Nanobody recognition of a class IV adenylate cyclase

The target was a class IV adenylate cyclase from a Candidatus Moranbacteria bacterium.

Target sequence: MNKVEIEKKYLIKGKNTAKIIKKLTCLGASHVEDIKQTDVYFNTPKRSSLSSKECLRIRTINNKIFEITYKPPTAENHQSSNFFAKQEINLSVDSAKMAEVVLLSIGCKIITKVEKNRKCFRLDKFEIFLDNVKGAGMFLEVETIDYPKNTFTRLMEIETIVASLGINSADVESKPYRDLVMEEK

Starting nanobody, numbered sequentially along the chain: QVQLVESGGGLVQPGGSLRLSCAASGILFGAISVGWYRQAPGKQRELVARSLPLGVTFYADSVKGRFTISRDNDKSTVYLQMNSLKPEDTAVYYCNIVLPTPDPDDFTPSWGQGTQVTVSS

Modelled complex:
């Protein structure tokens, strides 16, 4: 059985993320890196990605790394699955502009663009991201990778970490950044 | 005002055990995050173990399987049971608390004075 990504995202209300960073450091988190990330999202030629729950994007990281990502839709029976196994198909490319030309040429259309500055931290088995998302606000993501049978335990650990940072569990955000940025228009 | 007092350090041979205690006063102990850190000479202070509410614990990779953090809420005390000690564990051990606050701007860390642990052959 394959491991899955287990994650939660929270809206950060307020203005001073420096105190969240100090709390992360006090909890023992290590700062890993800062990245600037631009995602350009596309519809597929025959389907709206919003209605099909698939994802197609070109990602640019620090103006140096370029990827095409495809996340296929997950068929779900509510009785057989209470979570998704996250499948990502990633292709490294030499040029985001040429990748865009290819996708446009085969009939994909740009839906939106998400620009974010991300501070990356590690705490034990968890990755913690502090995101400044242009046009959508500040968010904290906590994620880990584990077997599906451990999902409840990992989610409870995530909620405990987040509460220790002073973030209200009611501020959980289930929408992807793509959707949040589109709503701000 | 929170006060933290560490104790239980000492000199021990490799393979031995020590139990560190951190007594806290002035707070509801079960609702706080308590951590053990250590600082060896010439090195930065590093997390050893942390206990969050609801029994959630974290350990540095270098101590997993050897150290156990635990609490006694009746005594407002957190413990670090250290087994299979190595010379690399030699350091001053500090406890600290981080209060859970809903406002990220309202941060007040507290540290103890430290207790020396020396592991020598």
């Amino acid at each position: 059985m394959n491991k899955v990504e287990i994650e939660k995202k929270y809206l950060i209300k307020g203005k001073n993320t420096a105190k969240i960073i100090k709390k992360l450091t006090c909890l023992g988190a290590s700062h890993v890196e800062d990245i600037k990330q631009t995602d350009v999202y596309f519809n597929t030629p025959k389907r709206s990605s919003l209605s099909s729950k698939e994802c197609l994007r070109i990602r640019t990281i620090n103006n140096k790394i370029f990827e095409i990502t495809y996340k296929p839709p997950t068929a779900e029976n509510h009785q057989s699955s209470n979570f998704f196994a996250k499948q990502e198909i990633n292709l490294s490319v030499d040029s985001a502009k040429m990748a865009e030309v290819v996708l446009l040429s085969i009939g994909c259309k740009i839906i939106t663009k998400v620009e974010k500055n991300r501070k990356c931290f590690r705490l034990d088995k968890f990755e913690i991201f502090l995101d400044n998302v242009k046009g959508a606000g500040m968010f904290l993501e906590v994620e880990t990778i584990d077997y599906p049978k451990n999902t409840f335990t990992r989610l409870m650990e995530i909620e405990t970490i987040v509460a220790s940072l002073g973030i209200n569990s009611a501020d959980v955000e289930s929408k992807p950044y793509r959707d949040l940025v589109m709503e701000e228009k | 005002q929170v006060q933290l007092v560490e104790s239980g350090g000492g000199l021990v041979q490799p393979g031995g055990s020590l139990r560190l205690s951190c007594a806290a006063s002035g707070i509801l102990f079960g609702a706080i995050s308590v951590g053990w850190y250590r600082q060896a000479p010439g090195k930065q202070r590093e997390l050893v173990a942390r206990s969050l509410p609801l029994g959630v614990t974290f350990y540095a990779d270098s101590v997993k399987g050897r150290f156990t953090i635990s609490r006694d809420n009746d005594k407002s005390t957190v413990y670090l049971q250290m087994n299979s000690l190595k010379p690399e564990d030699t350091a001053v051990y500090y406890c600290n608390i981080v209060l859970p606050t809903p406002d990220p701007d309202d941060f007040t860390p507290s540290w103890g004075q430290g207790t020396q642990v020396t592991v020598s052959s």

All structures and binding effects here were computed, not measured, and may be mistaken.

1. The first step put valine in place of the binder's Leu52 (CDR2), which lay against the target's helical Thr160 and Ile161, and valine in place of Pro102 (CDR3), which grazed the target's Gly166. Applied to this binder, the pair was predicted to be detrimental to binding, and it was dropped. No reliable complex emerged. Valine may have been too short at 52, though losing proline's stiffness could also have mattered.

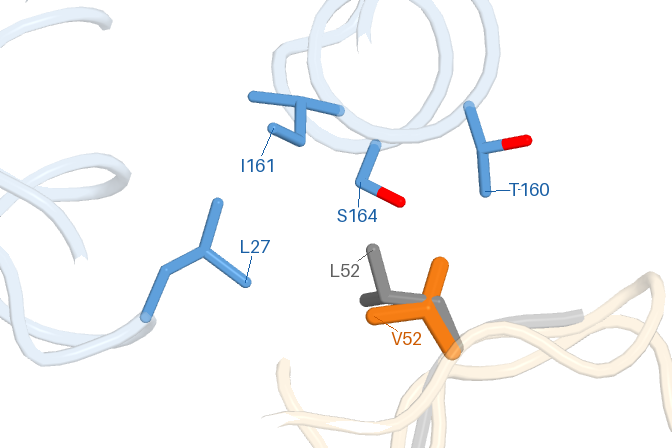
Valine (orange) in place of Leu52 (gray), overlaid on the earlier pose near the target's Thr160 and Ile161 (blue). These views use one predicted model apiece and draw its polar contacts as dashes; the text counts only contacts that most of the models share.

2. Arginine was tried in place of CDR3's Phe107, which rested on Lys22, Lys23 and Cys26 of a target helix. The model said this weakened the interface, and the starting design stayed. The variant could not be placed with confidence, plausibly because it brought a positive charge up to two lysines.

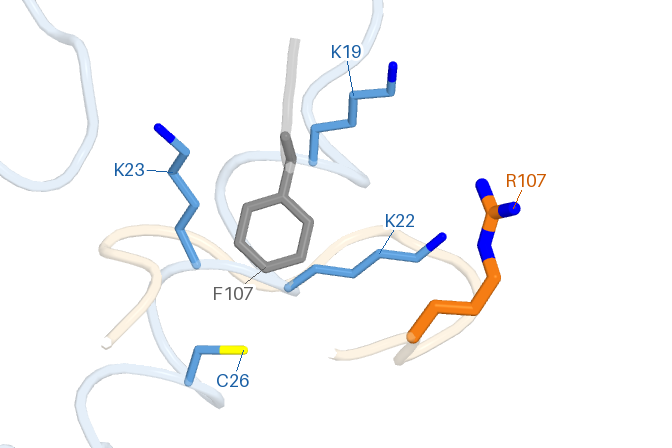
Arginine in place of Phe107, overlaid on the earlier pose near the target's Lys22, Lys23 and Cys26.

3. In CDR2, threonine went in place of Arg50, which hydrogen-bonded to the backbone of the target's Cys26 and Leu27. Methionine went in place of Phe58, which covered the target's Leu123, Asp124, Phe126 and Ile161. The model suggested that the pair hindered recognition, and neither was kept. The binding geometry became uncertain. Threonine probably could not reach the backbone as arginine had, but the two effects were not separated.

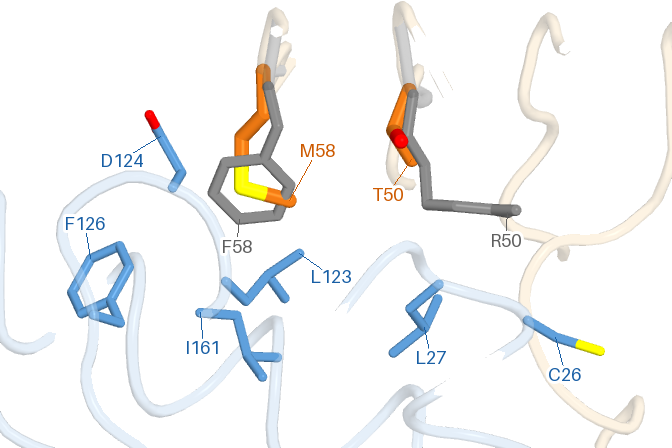
Threonine at 50 and methionine at 58, overlaid on the earlier pose near the target's Cys26, Leu27, Leu123 and Phe126.

4. Glutamate was put in place of CDR3's Pro109, which leaned on the target's Cys26. The predicted effect on binding, judged against the starting design, was a large improvement, making this the best design so far. Glu109 still touched Cys26, and the new contacts arose elsewhere. The binder's Asp103 formed a salt bridge with Lys19, its Pro104 backbone hydrogen-bonded to Lys23, and its Leu52 reached Ser164. Removing proline's constraint may have let CDR3 settle against the lysine-rich helix, where added negative charge would also be welcome.

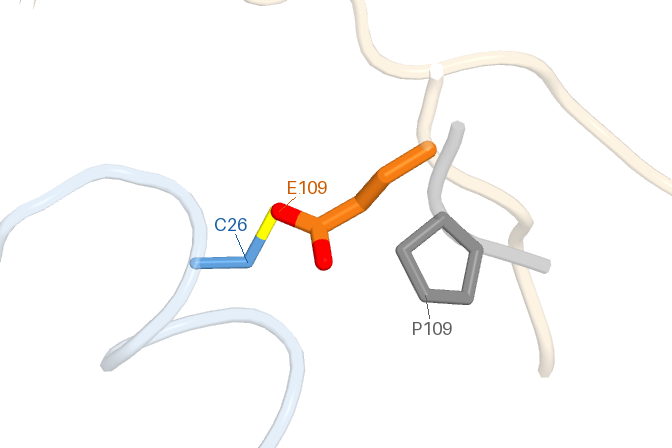
Glutamate in place of Pro109, beside the target's Cys26.

5. This step put lysine in place of CDR2's Leu54, which only brushed the target's Met156 and Thr160, and leucine in place of Phe58, on the patch around the target's Phe126. The pair was predicted to be beneficial for binding, and both were carried forward. Lys54 remained peripheral. Leu58 held Leu123, Asp124 and Phe126 but gave up Ile161, while Leu52 left Ser164. These contacts did not explain the gain, though they suggested that 58 needed no aromatic ring.

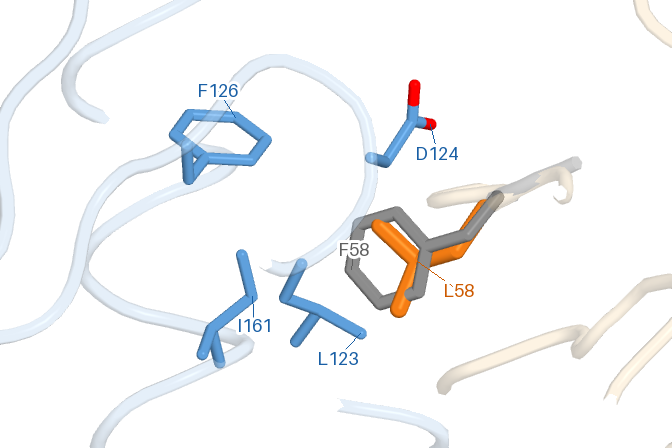
Leucine in place of Phe58, with the target's Leu123, Asp124, Phe126 and Ile161.

6. Glycine went in place of CDR1's Ser33, leucine in place of CDR3's Val98, and valine in place of Phe107. The first two old residues skimmed the target's Leu27 and Cys26, respectively, while Phe107 lay across Lys22, Lys23 and Cys26. The model said the set strengthened the interface, and it became the best design so far. Gly33 made no lasting contact, Leu98 pressed on Cys26 and Leu27, and Val107 retained Lys23 and Cys26. The binder's Ile32 also reached Ser164, and its Asp106 paired with Lys22. Leucine may have filled a nonpolar gap while valine freed Lys22, but no change could be credited alone.

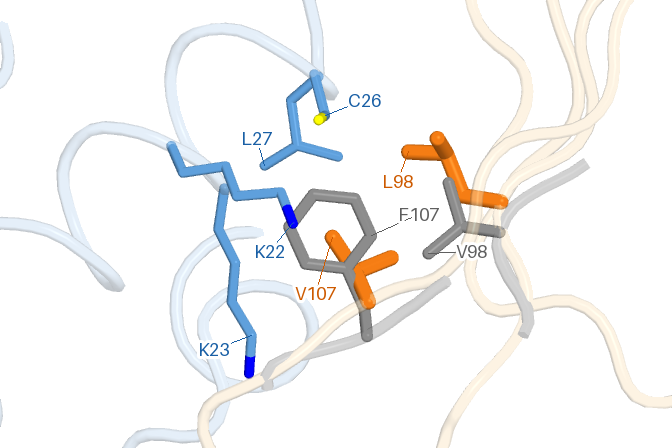
Leucine at 98 and valine at 107, with the target's Lys22, Lys23, Cys26 and Leu27.

7. Asparagine was tried in place of CDR2's Tyr59, which made a backbone hydrogen bond to the target's Asp124. The model suggested that this greatly hindered recognition, so tyrosine stayed. Asn59 scarcely met Asp124, and neighboring Leu58 lost the target's Phe126. Since asparagine offers the same backbone groups, the tyrosine ring had probably helped hold this stretch in position.

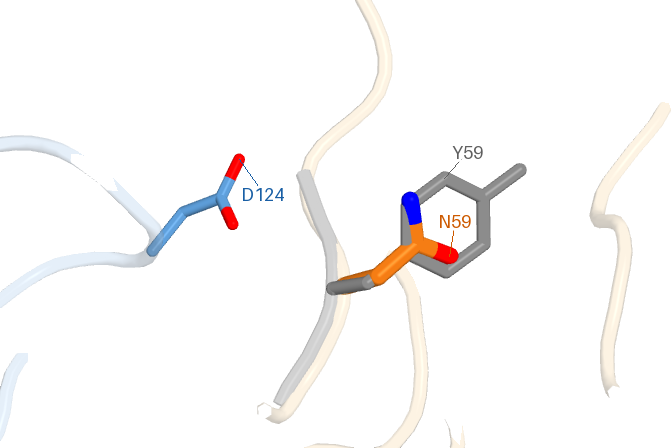
Asparagine in place of Tyr59, near the target's Asp124.

8. Valine went in place of CDR1's Ala31, which had no persistent contact with the target. The predicted effect on binding, judged against the best design so far, was about neutral, and the change was not adopted. Val31 also stayed clear of the target, which likely explained the tolerance, although the binder's Val107 gained a backbone hydrogen bond to Lys22.

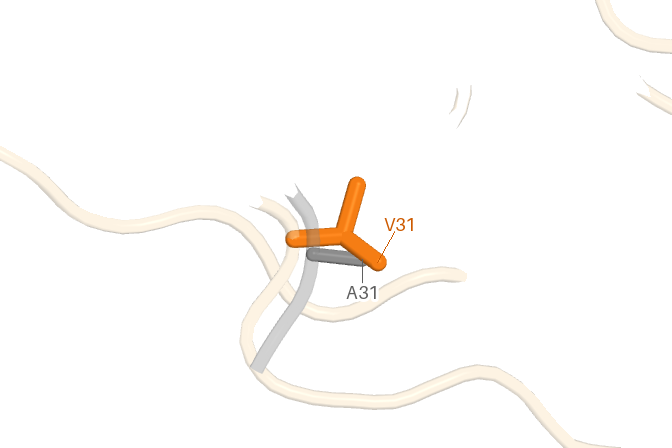
Valine in place of Ala31, with no target residue close enough to be drawn.

9. The binder received threonine in place of Leu52, phenylalanine in place of Leu58 and proline in place of Leu98. These leucines had covered, in turn, the target's Thr160 and Ile161, its Phe126 patch, and its Cys26 and Leu27. The combination was predicted to be highly detrimental to binding and was discarded. No dependable pose was found. Phenylalanine had been accommodated at 58 earlier, so suspicion fell more on the shorter, polar threonine and on proline's restriction of the backbone.

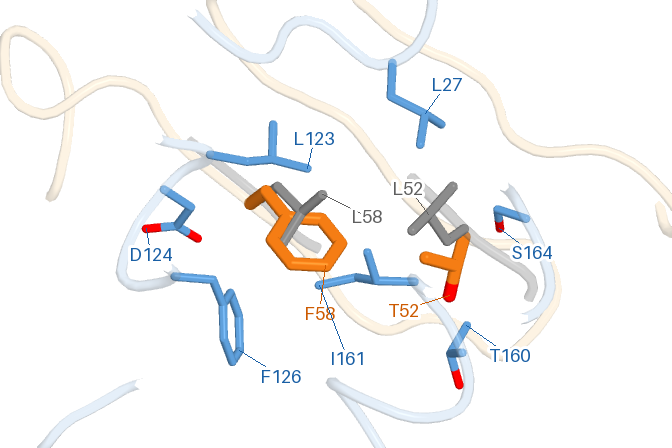
Threonine at 52 and phenylalanine at 58, overlaid on the earlier pose near the target's Phe126, Thr160 and Ile161.

10. CDR3 took tyrosine in place of Asn96, serine in place of Asp103 and methionine in place of Asp106. Asn96 had lightly touched the target's Cys26, and the aspartates had formed salt bridges with Lys19 and Lys22. The model said the set severely weakened the interface, and it was set aside. The complex was left unresolved. Losing two charge pairs was a likely cause, and the bulky tyrosine may have contributed.

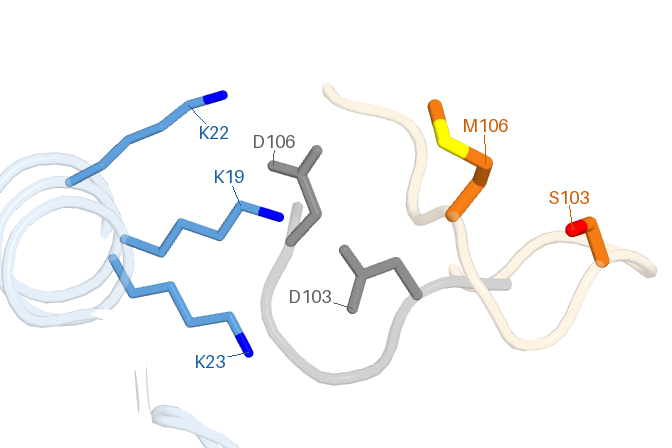
Serine at 103 and methionine at 106, overlaid on the earlier pose near the target's Lys19, Lys22 and Lys23.

11. Leucine went in place of CDR2's Val56, which sat on the target's Met156, Glu157 and Thr160, and tryptophan in place of CDR3's Leu99, which had no stable target contact. The model suggested that recognition was essentially unaffected, and the best design so far stood. Trp99 stayed off the target, and Leu56 traded Met156 for Ile161. The binder's Asp105 lay against Lys15 and Lys19, but Leu52 lost Thr160 and Ile161, and Asp106 lost its bridge to Lys22. Gains and losses apparently balanced, with Leu56 perhaps taking over part of Leu52's role.

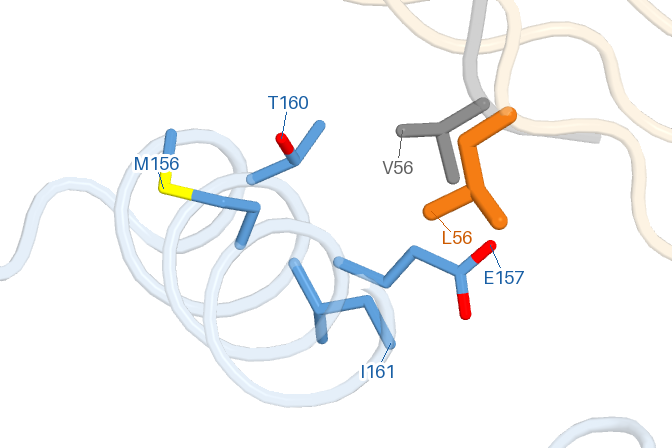
Leucine in place of Val56, with the target's Met156, Glu157, Thr160 and Ile161.

12. This step put aspartate in place of CDR2's Pro53, at the edge of the target's Thr160, and serine in place of Val56, on the same helix. It also put glutamate in place of CDR3's Asp105, which paired with the target's Lys15. The predicted effect on binding, judged against the best design so far, was a large reduction, and none was retained. No trustworthy arrangement resulted. Glutamate preserved the charge, so the likelier trouble was lost nonpolar surface in CDR2, or a new acid near the helix bearing Glu157.

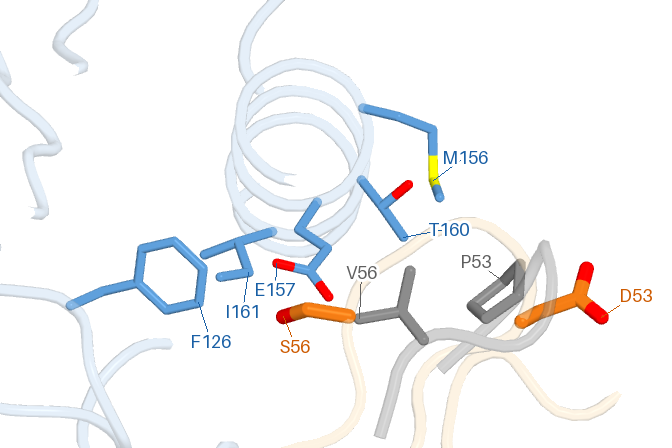
Aspartate at 53 and serine at 56, overlaid on the earlier pose near the target's Met156, Glu157 and Thr160.

13. Serine was tried alone in place of Asp103, the binder's partner for the target's Lys19. The change was predicted to be strongly detrimental to binding, so aspartate remained. Ser103 made no sustained contact, Asp106 lost its bridge to Lys22, and Val107 slipped off Cys26. The charge pair at 103 seemed to anchor the surrounding loop, and its loss could have accounted for much of the result in step 10.

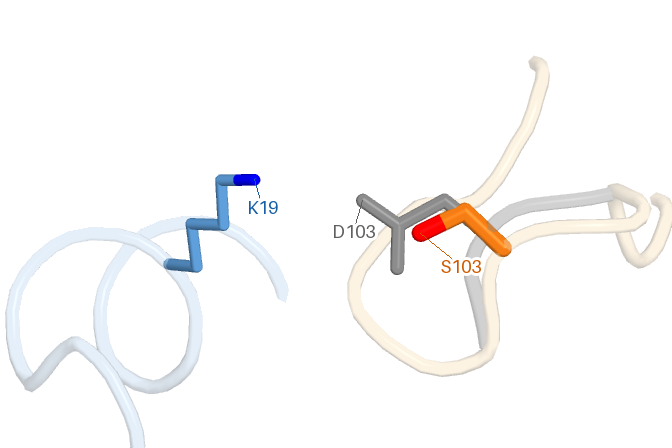
Serine in place of Asp103, near the target's Lys19.

14. Threonine was then put in place of the same Lys19-bound Asp103. The model said this sharply weakened the interface, and it was not kept. Thr103 did not engage the target, and the binder's Pro104 and Val107 both lost their hold on Lys23. Neither hydroxyl side chain had stood in for the carboxylate, which pointed to a need for negative charge.

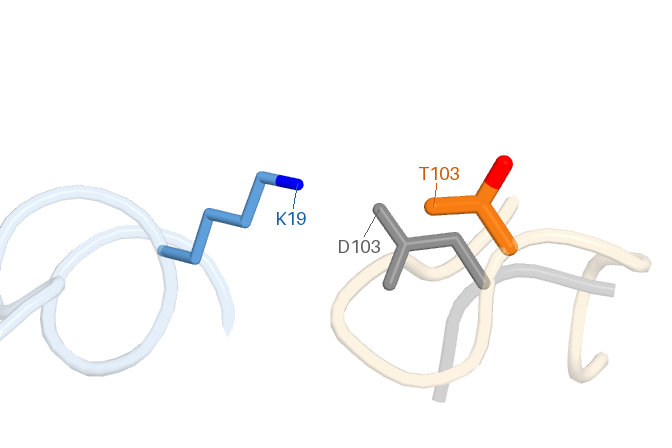
Threonine in place of Asp103, near the target's Lys19.

15. Isoleucine went in place of the binder's Asn96, at the fringe of the target's Cys26, and asparagine in place of Leu98, which covered Cys26 and Leu27. The model suggested that the pair badly hindered recognition, and both were dropped. The variant had no well-defined position on the target. A polar amide probably suited that nonpolar spot poorly, although Ile96 may have shared the responsibility.

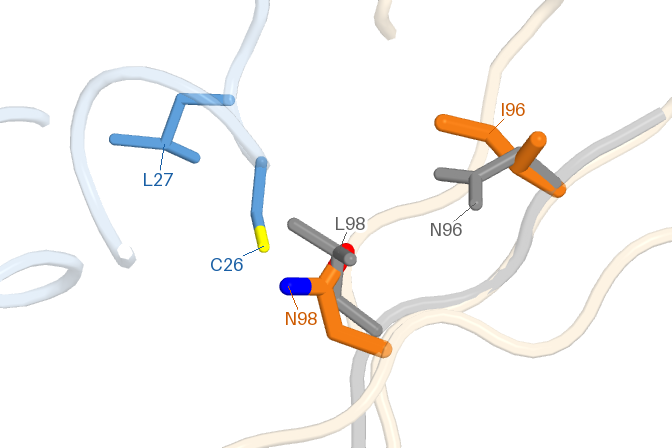
Isoleucine at 96 and asparagine at 98, overlaid on the earlier pose near the target's Cys26 and Leu27.

16. The binder took phenylalanine in place of Arg50, which bonded to the backbone of the target's Cys26 and Leu27, and valine in place of Glu109, which touched Cys26. The predicted effect on binding, judged against the best design so far, was a steep reduction, and the pair was discarded. No credible complex formed. Phenylalanine's ring could not donate arginine's hydrogen bonds, and valine removed a possibly useful charge.

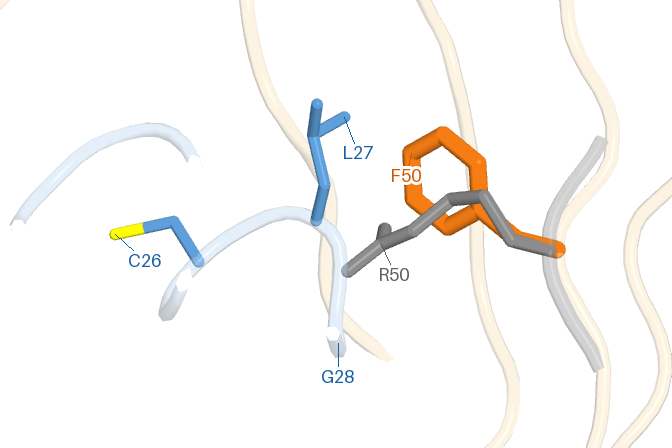
Phenylalanine in place of Arg50, overlaid on the earlier pose near the target's Cys26, Leu27 and Gly28.

17. Valine alone was put in place of Arg50, which both lay on the target's Leu27 and hydrogen-bonded to the backbone there. The change was predicted to be very detrimental to binding, and arginine stayed. Again the pose was uncertain. Backbone carbonyls at the end of a helix often lack partners, and arginine probably capped those of Cys26 and Leu27 as threonine, phenylalanine and valine could not.

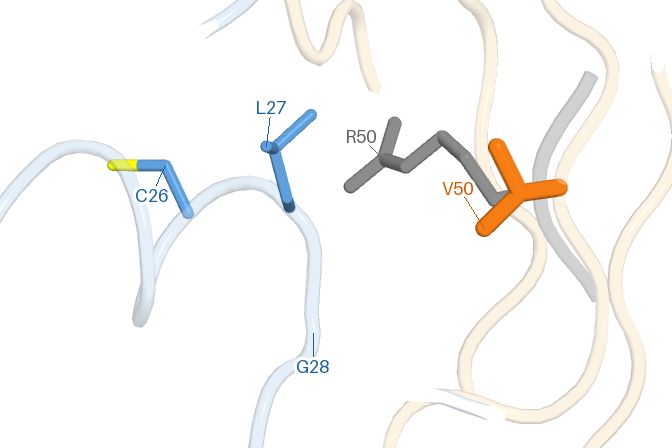
Valine in place of Arg50, overlaid on the earlier pose near the target's Cys26, Leu27 and Gly28.

The best design overall came from step 6 and carried Gly33, Lys54, Leu58, Leu98, Val107 and Glu109. It was predicted to bind far better than the starting nanobody, with a confidently modelled interface.

Final sequence: QVQLVESGGGLVQPGGSLRLSCAASGILFGAIGVGWYRQAPGKQRELVARSLPKGVTLYADSVKGRFTISRDNDKSTVYLQMNSLKPEDTAVYYCNILLPTPDPDDVTESWGQGTQVTVSS

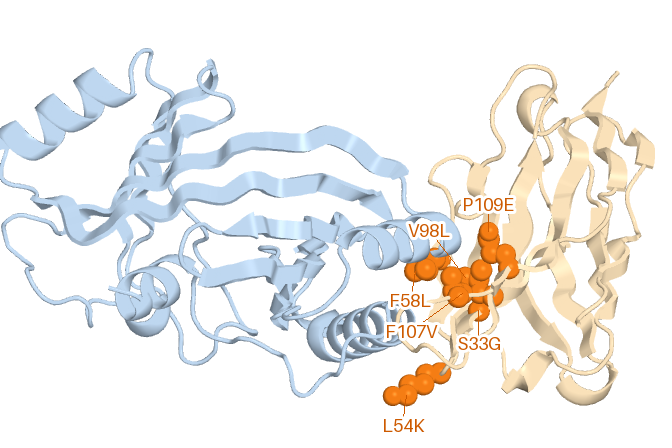
The final complex, with the target pale blue, the binder pale orange and the side chains that differ from the start as orange spheres.

The predictions favored a binder that gripped the helix end at the target's Cys26 and Leu27. Arg50 and framework Tyr37 supplied hydrogen bonds to the backbone there, while Leu98 and Val107 supplied nonpolar cover. They also favored an acidic CDR3, with Asp103 facing Lys19, Asp105 facing Lys15 and Asp106 facing Lys22. Of these, Asp103 had the firmest support, and glutamate was much preferred to proline at 109.

On the neighboring surface, the predictions favored aliphatic residues at binder positions 52 and 56 against the target's Thr160 helix, and leucine at 58 on the Phe126 patch. The binder's Tyr59 and Lys64 held the target's Asp124, and its Asp61 paired with Arg122. The changes to avoid were replacing Arg50 or Tyr59, neutralizing Asp103 and putting positive charge at 107. Small polar residues at 52, 56 and 98 also fared poorly, though they were tried only alongside other changes.